The target is the plasmid pRiA4b ORF-3 family protein from an Actinomycetota bacterium.

Target sequence: MQKTKPLQANRLPLPEMRCLSIGVTLRACTGRALTLPRPERVLIASPRHTFADLALAIDEAFGRWELGSGREYSFEDGSRAGEAVDGLRRRDLVDDRRARLYRLREGERFVYLADTGERWEHECVVVGWIDPDEVLLDGPSHPVVYQARGRNPAVVADGRPTG

Starting minibinder sequence: QSFQEQLAALSSAERDIHFRLMEPLYDAVDGRVPQEEVYRQARELRREMERNGELEIIRKSDSPMLKETFELYLELLAEADEAEQ

Folding the sequences together gives this model.
Amino acid sequence: MQKTKPLQANRLPLPEMRCLSIGVTLRACTGRALTLPRPERVLIASPRHTFADLALAIDEAFGRWELGSGREYSFEDGSRAGEAVDGLRRRDLVDDRRARLYRLREGERFVYLADTGERWEHECVVVGWIDPDEVLLDGPSHPVVYQARGRNPAVVADGRPTG
Amino acid sequence: QSFQEQLAALSSAERDIHFRLMEPLYDAVDGRVPQEEVYRQARELRREMERNGELEIIRKSDSPMLKETFELYLELLAEADEAEQ
């Protein structure tokens, strides 16, 4: 028998080496719905990126200082992903540092909640797949903001958003 | 058949198995996890699937994508066995 060869990435059953486009709308903070127009960001990511990678990019896109803390995701099928405590794997909470974006489907909606003392609620939708050449990217190493619309909410002196 | 169509064709059980198989496969090529830990995880997944009857689900599946993913996973297991020698 021949010696086994190392597994290569191009053999994995992935979307055709395309980028994933994710629309993200900041819909509420600290339980208060934001009025129109709500800030929106479109992120471009690889299907190989993790949900933790996505959370970091979303936090950055909306100007938060605490990046990647208090990460929680809720999906249409009732499943959840997020920041694992003490490294424990739980059936009802998928570790978002291991779950990857290729499990998303086009048009799928999900919620990202950043809970860092203030609860930032984001409505997310998988817009589709984008050829990297169309966005002039050489396959991003982490999710990046491709489009932005609307300003981030201003923060009052006590840390609460205005608007 | 597109990737999205193949993914949509999986039953709930097949979809769960497919993504659990993909975890060590991606870790193997991503480089964020030491290879010895990837091998350990792959071996543990094998035992879990045996205990839960999931290997039979894979065997009976009509999904070309699930079958292809399982074949890649078996290659990773073979790599893990070779590394122990």
């Amino acid at each position: 028998m021949q010696k086994t060869k190392p597994l290569q990435a191009n053999r994995l059953p992935l979307p055709e080496m395309r980028c994933l486009s994710i629309g993200v709308t900041l819909r509420a903070c600290t339980g208060r719905a934001l009025t129109l127009p709500r800030p929106e960001r479109v992120l471009i990511a690889s299907p190989r990126h993790t949900f933790a990678d996505l959370a970091l990019a979303i936090d950055e896109a909306f100007g938060r200082w605490e990046l990647g803390s208090g990460r929680e995701y809720s999906f249409e099928d009732g499943s959840r992903a997020g920041e694992a405590v003490d490294g424990l794997r739980r059936r009802d909470l998928v570790d978002d540092r291991r779950a990857r974006l290729y499990r998303l489907r086009e048009g799928e909606r999900f919620v990202y909640l950043a809970d860092t003392g203030e609860r930032w609620e984001h409505e997310c939708v998988v817009v589709g797949w984008i050829d990297p050449d169309e966005v002039l990217l050489d396959g991003p190493s982490h999710p990046v903001v491709y489009q932005a619309r609307g300003r981030n909410p201003a923060v009052v002196a006590d840390g609460r958003p205005t608007g | 058949q597109s990737f999205q169509e193949q993914l949509a064709a999986l039953s709930s059980a097949e979809r769960d198995i497919h993504f659990r198989l993909m975890e060590p496969l991606y870790d193997a090529v991503d480089g964020r996890v030491p290879q010895e830990e990837v091998y350990r995880q792959a071996r543990e997944l094998r035992r879990e699937m045996e205990r839960n009857g999931e290997l039979e689900i894979i065997r009976k599946s009509d999904s070309p994508m699930l079958k292809e993913t399982f074949e890649l996973y078996l290659e990773l297991l073979a790599e893990a066995d070779e590394a122990e020698q």

All structures and outcomes described here are computed, and none has been measured by experiment.

## Trial 1: His18

Tyrosine in place of the binder's His18 is predicted to be neutral for binding. The histidine, in helix 2, has no steady contact with the target, and the larger tyrosine only grazes target Pro13. Binder Phe3 also gains a contact with target Tyr102, but the starting design remains the best so far.

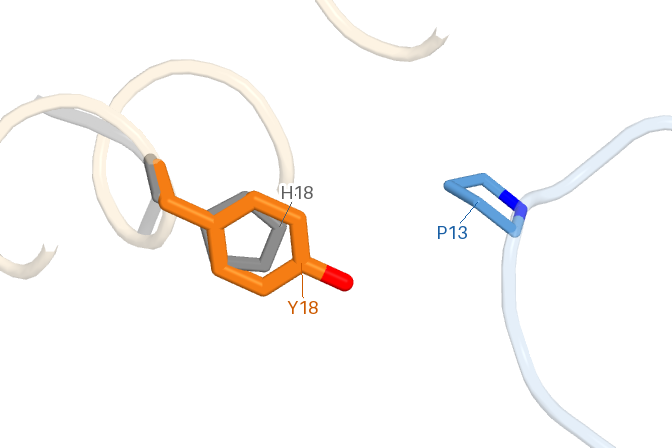
Tyrosine (orange) in place of binder His18 (gray), with target Pro13 in blue. These views use one predicted model apiece and draw its polar contacts as dashes; the description keeps to bonds found in a majority of the models.

## Trial 2: Leu72

Aspartate in place of Leu72, in helix 5, is expected to make the binder less potent at binding. The leucine lies against target Arg11 and Leu12, whereas the variant cannot be placed reliably on the target. A short, charged side chain probably suits this nonpolar contact poorly, despite the nearby arginine.

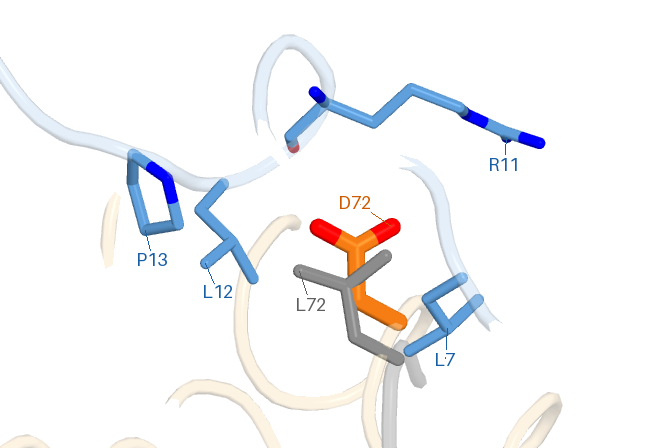
Aspartate in place of binder Leu72, with target Leu7, Arg11, Leu12 and Pro13.

## Trial 3: Phe19 and Asp30

Tyrosine in place of Phe19 and glutamate in place of Asp30 leave the binder's modelled hold as it was. Both helix 2 substitutions are conservative: the ring still meets target Tyr102 and Arg103, and the acid still pairs with target Arg100. Binder Phe3 gains contact with target Tyr102, while binder Arg15 loses its hydrogen bond to the backbone of target Arg103. Neither substitution is kept.

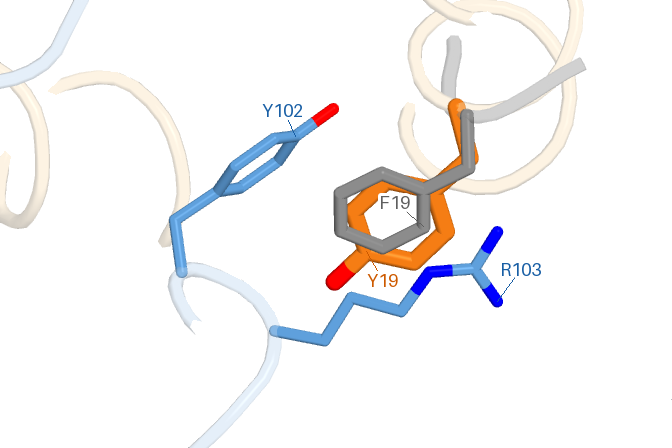
Tyrosine in place of binder Phe19, with target Tyr102 and Arg103.

## Trial 4: Gln4 and Asp30

With aspartate in place of Gln4 and leucine in place of Asp30, the binder's predicted affinity decreases. Gln4, in helix 1, rests against target Trp129, and Asp30 forms a salt bridge with target Arg100 that leucine cannot make. The variant's position is uncertain, and either substitution could be responsible.

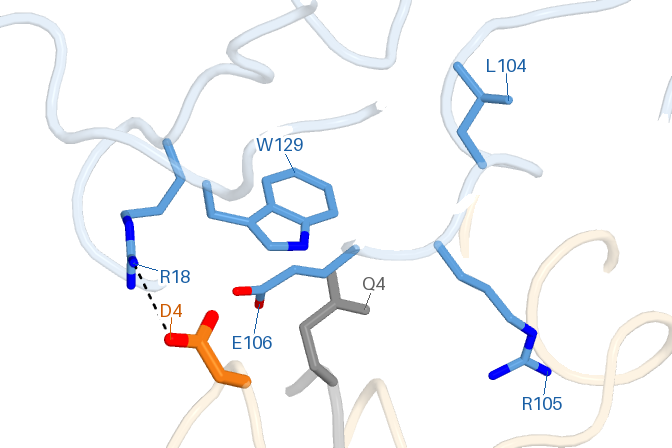
Aspartate in place of binder Gln4, with target Arg18, Arg105, Glu106 and Trp129.

## Trial 5: Leu72

The binder bearing tryptophan in place of Leu72 is predicted to underperform the best design so far. No dependable arrangement of the complex emerges. The indole may be too bulky for the leucine's place against target Arg11 and Leu12, which suggests that hydrophobicity alone is insufficient here.

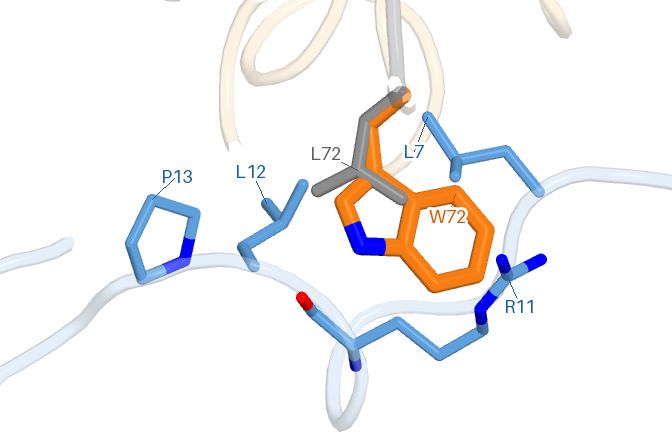
Tryptophan in place of binder Leu72, overlaid on the earlier pose with target Leu7, Arg11, Leu12 and Pro13.

## Trial 6: Phe19

For tryptophan in place of binder Phe19, the computed verdict is neutral. Of the phenylalanine's target partners, Tyr102 and Arg103, tryptophan retains Tyr102 and adds a hydrogen bond to it from its own backbone. The binder shifts, gaining contacts with target Glu16, Tyr102 and Trp129 and losing others with Leu7, Leu12 and Arg103. These changes appear to cancel, and Phe19 stays.

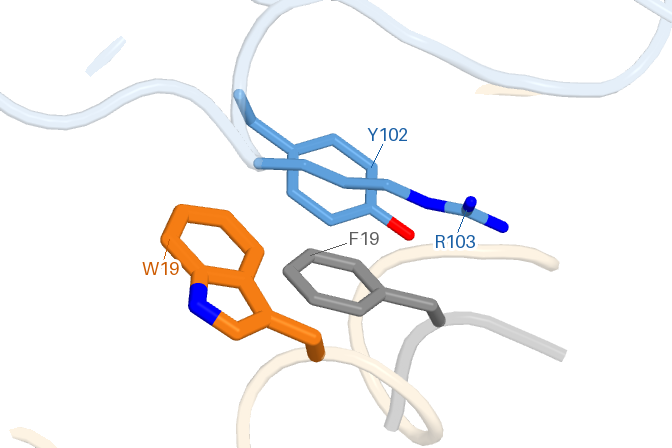
Tryptophan in place of binder Phe19, with target Tyr102 and Arg103.

## Trial 7: Leu72 and Glu82

Aspartate in place of Leu72 and tyrosine in place of Glu82 are predicted to render the binder less potent at binding. Glu82, in helix 5, contacts target Lys3 and hydrogen-bonds to target Thr4, but the variant's contacts cannot be assigned with confidence. Asp72 is already unfavorable alone, so the tyrosine's effect is unresolved.

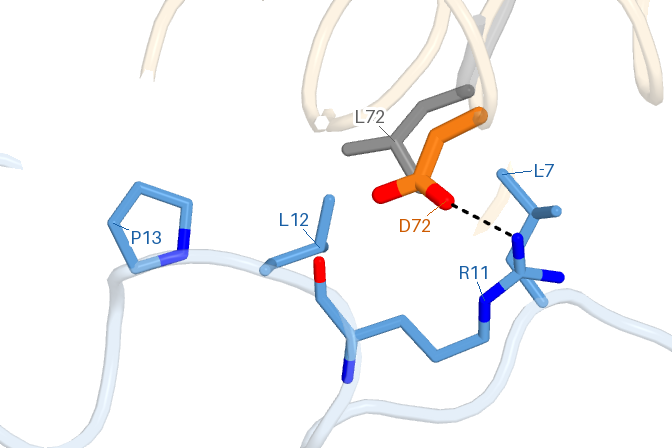
Aspartate in place of binder Leu72, near target Leu7, Arg11, Leu12 and Pro13.

## Trial 8: Arg15 and Glu23

Alanine in place of Arg15 and arginine in place of Glu23, both in helix 2, loosen the binder's predicted hold. Arg15 hydrogen-bonds to the backbone of target Arg103, though it sits near the like charge of target Arg105, and Glu23 pairs with target Arg98. The variant has no reliable placement. Any relief of repulsion at position 15 seems outweighed by the loss of that bond, the charge reversal at 23, or both.

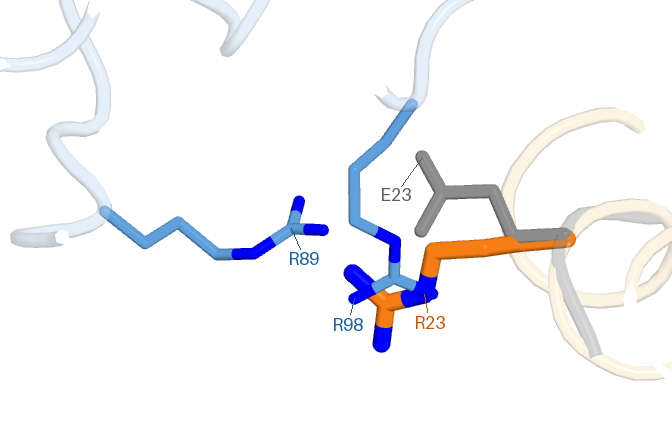
Arginine in place of binder Glu23, overlaid on the earlier pose with target Arg89 and Arg98.

## Trial 9: Val29

As a result of leucine in place of binder Val29, computed affinity decreases. The valine, in helix 2, nestles among target Leu7, Gln8, Ala9 and Leu12. How the variant sits is unclear, but this site may be too snug for a longer side chain.

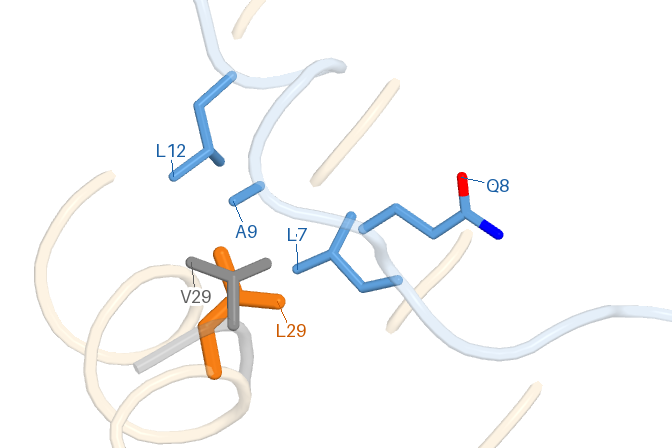
Leucine in place of binder Val29, with target Leu7, Gln8, Ala9 and Leu12.

## Trial 10: Gln4

The binder with isoleucine in place of Gln4 falls short of the best design so far in the predictions. The glutamine lies against target Trp129, which might seem to invite a hydrophobic partner. The variant yields no trustworthy pose, however, and the contacts do not explain why.

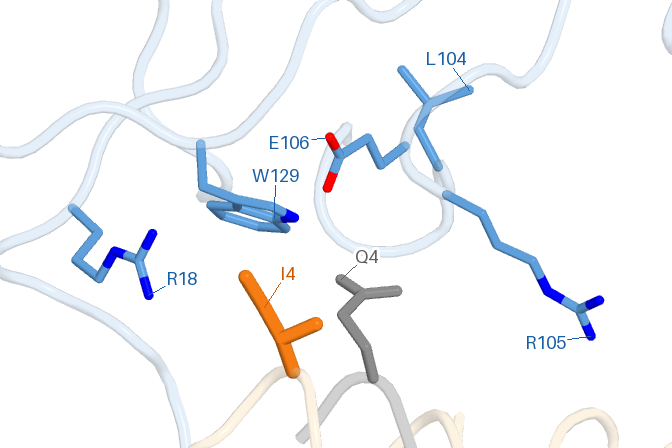
Isoleucine in place of binder Gln4, with target Arg18, Arg105, Glu106 and Trp129.

## Trial 11: Glu23

Arginine in place of binder Glu23, now alone, is predicted to destabilize binding. It exchanges the salt-bridge partner of target Arg98 for a positive charge, and the complex becomes uncertain. Repulsion from this arginine-rich stretch of the target is a likely cause. The starting design is still the best so far.

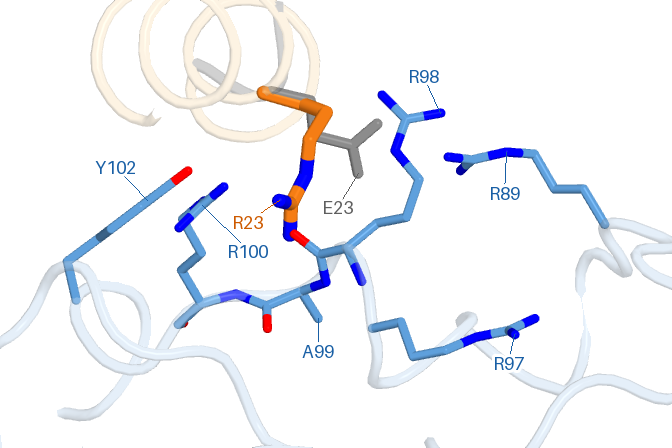
Arginine in place of binder Glu23, overlaid on the earlier pose with target Arg89, Arg97, Arg98, Arg100 and Tyr102.

## Trial 12: Pro24 and Gln41

Threonine in place of Pro24 and phenylalanine in place of Gln41 are expected to make the binder far more potent at binding. Pro24, in helix 2, has no steady target contact, while Thr24 just brushes target Arg98. In helix 3, the hydrogen bond from Gln41 to that arginine gives way to packing by the phenyl ring. Binder Phe3 and His18 gain contacts with target Tyr102, while binder Arg15 and Glu82 lose hydrogen bonds to the target backbone.

Aromatic rings often lie favorably against arginine, and removing a proline may regularize the helix, but neither substitution is tested alone. Both are carried forward.

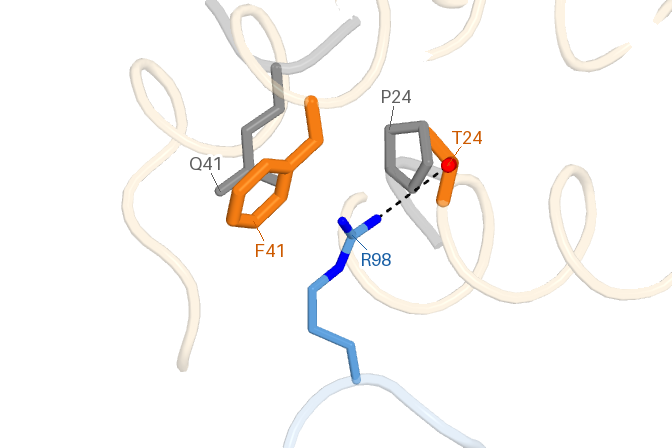
Phenylalanine in place of binder Gln41 and threonine in place of binder Pro24, with target Arg98.

## Trial 13: Gln4 and Leu25

Threonine in place of Gln4 and asparagine in place of Leu25 leave the binder's modelled hold far looser than that of the new best design. Position 4 gives up target Trp129 for a glancing contact with target Glu16. In helix 2, Leu25 touches target Leu12, and Asn25 meets both Leu7 and Leu12, a nonpolar setting that probably suits an amide poorly. Binder His18 and Glu79 also lose hydrogen bonds to the target. The two substitutions' effects cannot be separated.

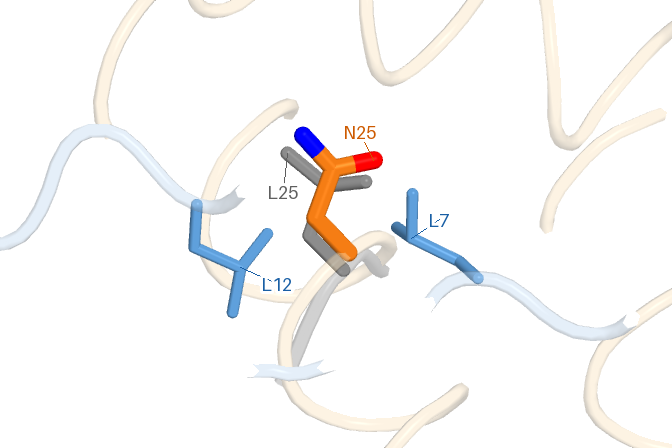
Asparagine in place of binder Leu25, with target Leu7 and Leu12.

## Trial 14: Phe41 and Leu72

With tyrosine in place of Phe41 and tryptophan in place of Leu72, the binder's predicted affinity decreases. Tyr41 preserves the packing against target Arg98. Trp72 keeps target Arg11 but trades Leu12 for Leu7 and Pro13, and binder Glu79 and Glu82 lose hydrogen bonds to the target. The indole may displace helix 5, consistent with trial 5, although the tyrosine could also contribute.

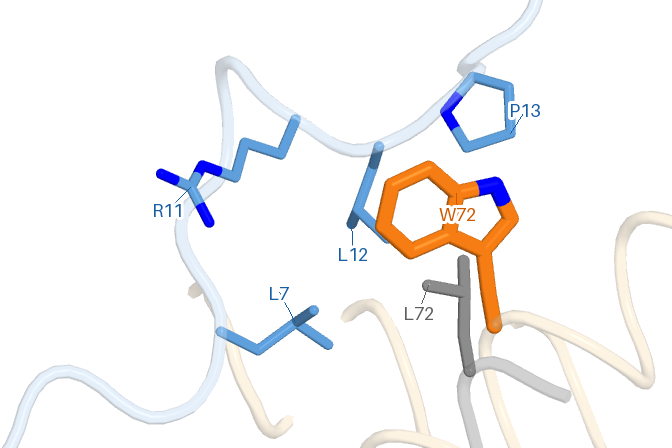
Tryptophan in place of binder Leu72, with target Leu7, Arg11, Leu12 and Pro13.

## Trial 15: Arg32 and Phe41

The binder bearing lysine in place of Arg32 and glutamate in place of Phe41 is predicted to fall far below the best design so far. Arg32, in a loop, forms a salt bridge with target Asp53, whereas lysine makes no lasting contact. Glu41 scarcely reaches target Arg98, against which the ring lay. Complementary charge alone does not appear to secure either contact.

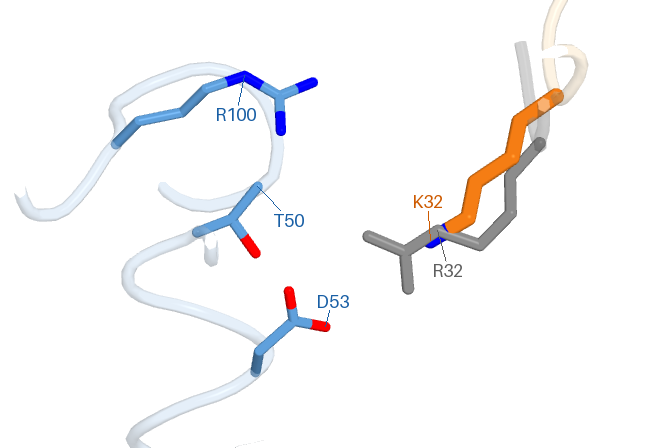
Lysine in place of binder Arg32, with target Thr50, Asp53 and Arg100.

## Trial 16: Glu23

Aspartate in place of binder Glu23 is computed to stabilize binding. In the best design so far, Glu23 lies against target Arg98 and Ala99 and pairs with target Arg103. Aspartate keeps that salt bridge and hydrogen-bonds to target Tyr102 through both side chain and backbone. The backbone of binder Met22 also bonds to this tyrosine, while binder His18 releases it. The shorter acid may let helix 2 settle more closely, and it is carried forward.

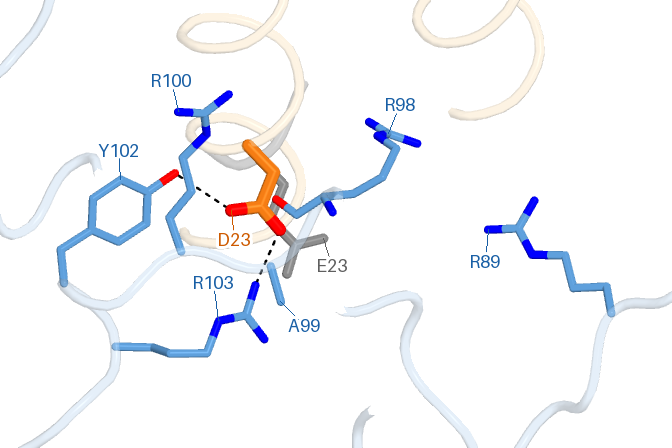
Aspartate in place of binder Glu23, with target Arg98, Ala99, Tyr102 and Arg103.

## Trial 17: Arg32

Methionine in place of Arg32 is predicted to render the binder less potent at binding. The salt bridge with target Asp53 disappears without replacement, and binder Glu79 loses contact with target Pro6. That bridge seems worth more than any relief of repulsion from nearby target Arg100.

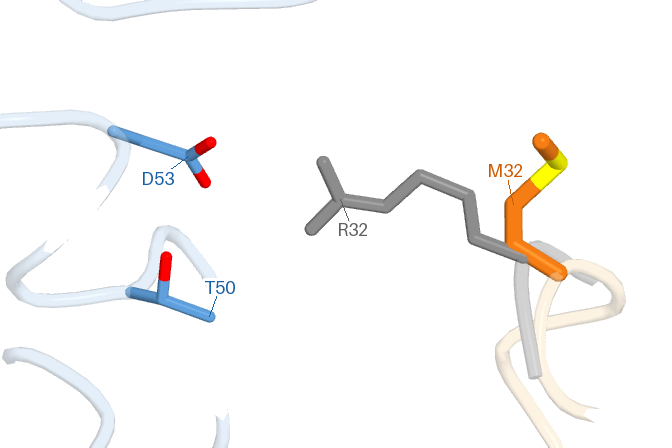
Methionine in place of binder Arg32, with target Thr50 and Asp53.

## Trial 18: Val33

Isoleucine in place of Val33 leaves the binder's predicted hold about as it was. Neither side chain engages the target steadily from this loop position. Binder Arg32 no longer sits close to target Arg100, but without evident benefit, and Val33 stays.

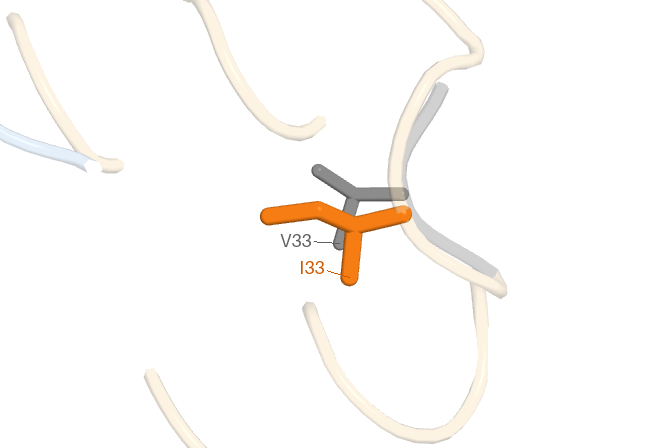
Isoleucine in place of binder Val33, with no target residue near enough to show.

## Final design and target preferences

The best design overall comes from trial 16. It carries aspartate in place of Glu23, threonine in place of Pro24 and phenylalanine in place of Gln41. Its interface is modelled with confidence, and it is predicted to bind far better than the starting design.

Final sequence: QSFQEQLAALSSAERDIHFRLMDTLYDAVDGRVPQEEVYRFARELRREMERNGELEIIRKSDSPMLKETFELYLELLAEADEAEQ

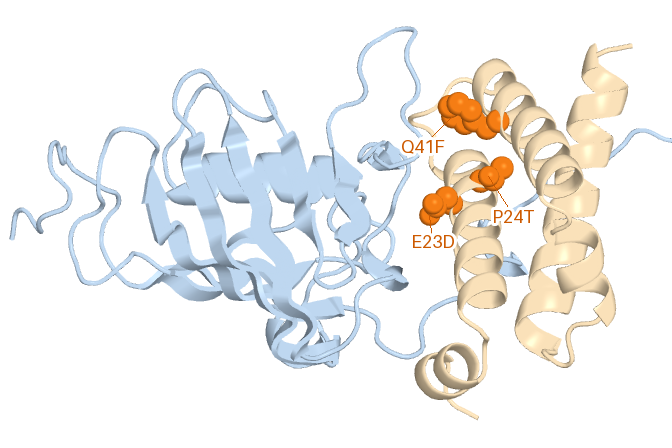
The final complex, with the target pale blue, the binder pale orange and the substituted side chains as orange spheres.

The predictions favor an acidic face on binder helix 2, with Asp23, Asp27 and Asp30 opposite target Arg98, Arg100 and Arg103. At position 23, aspartate is preferred to glutamate and arginine is disfavored. Binder Thr24 and Phe41 are favored as a pair, giving target Arg98 a hydrogen bond and an aromatic surface in the final model. Binder position 19 accepts each aromatic ring tried against target Tyr102, and only arginine, of the residues tried at binder position 32, pairs with target Asp53.

Along the target's segment from Leu7 to Leu12, the predictions favor modestly sized aliphatic side chains: binder Leu25, Val29 and Leu72. Binder Tyr26 spans target Leu12 and the region around Tyr102, although, like Asp27, it is never varied. The predictions argue against extra bulk at binder positions 29 or 72, an acid at 72 and the replacements tried for Gln4. On the evidence of paired substitutions only, they also disfavor asparagine at 25, leucine at 30 and glutamate at 41.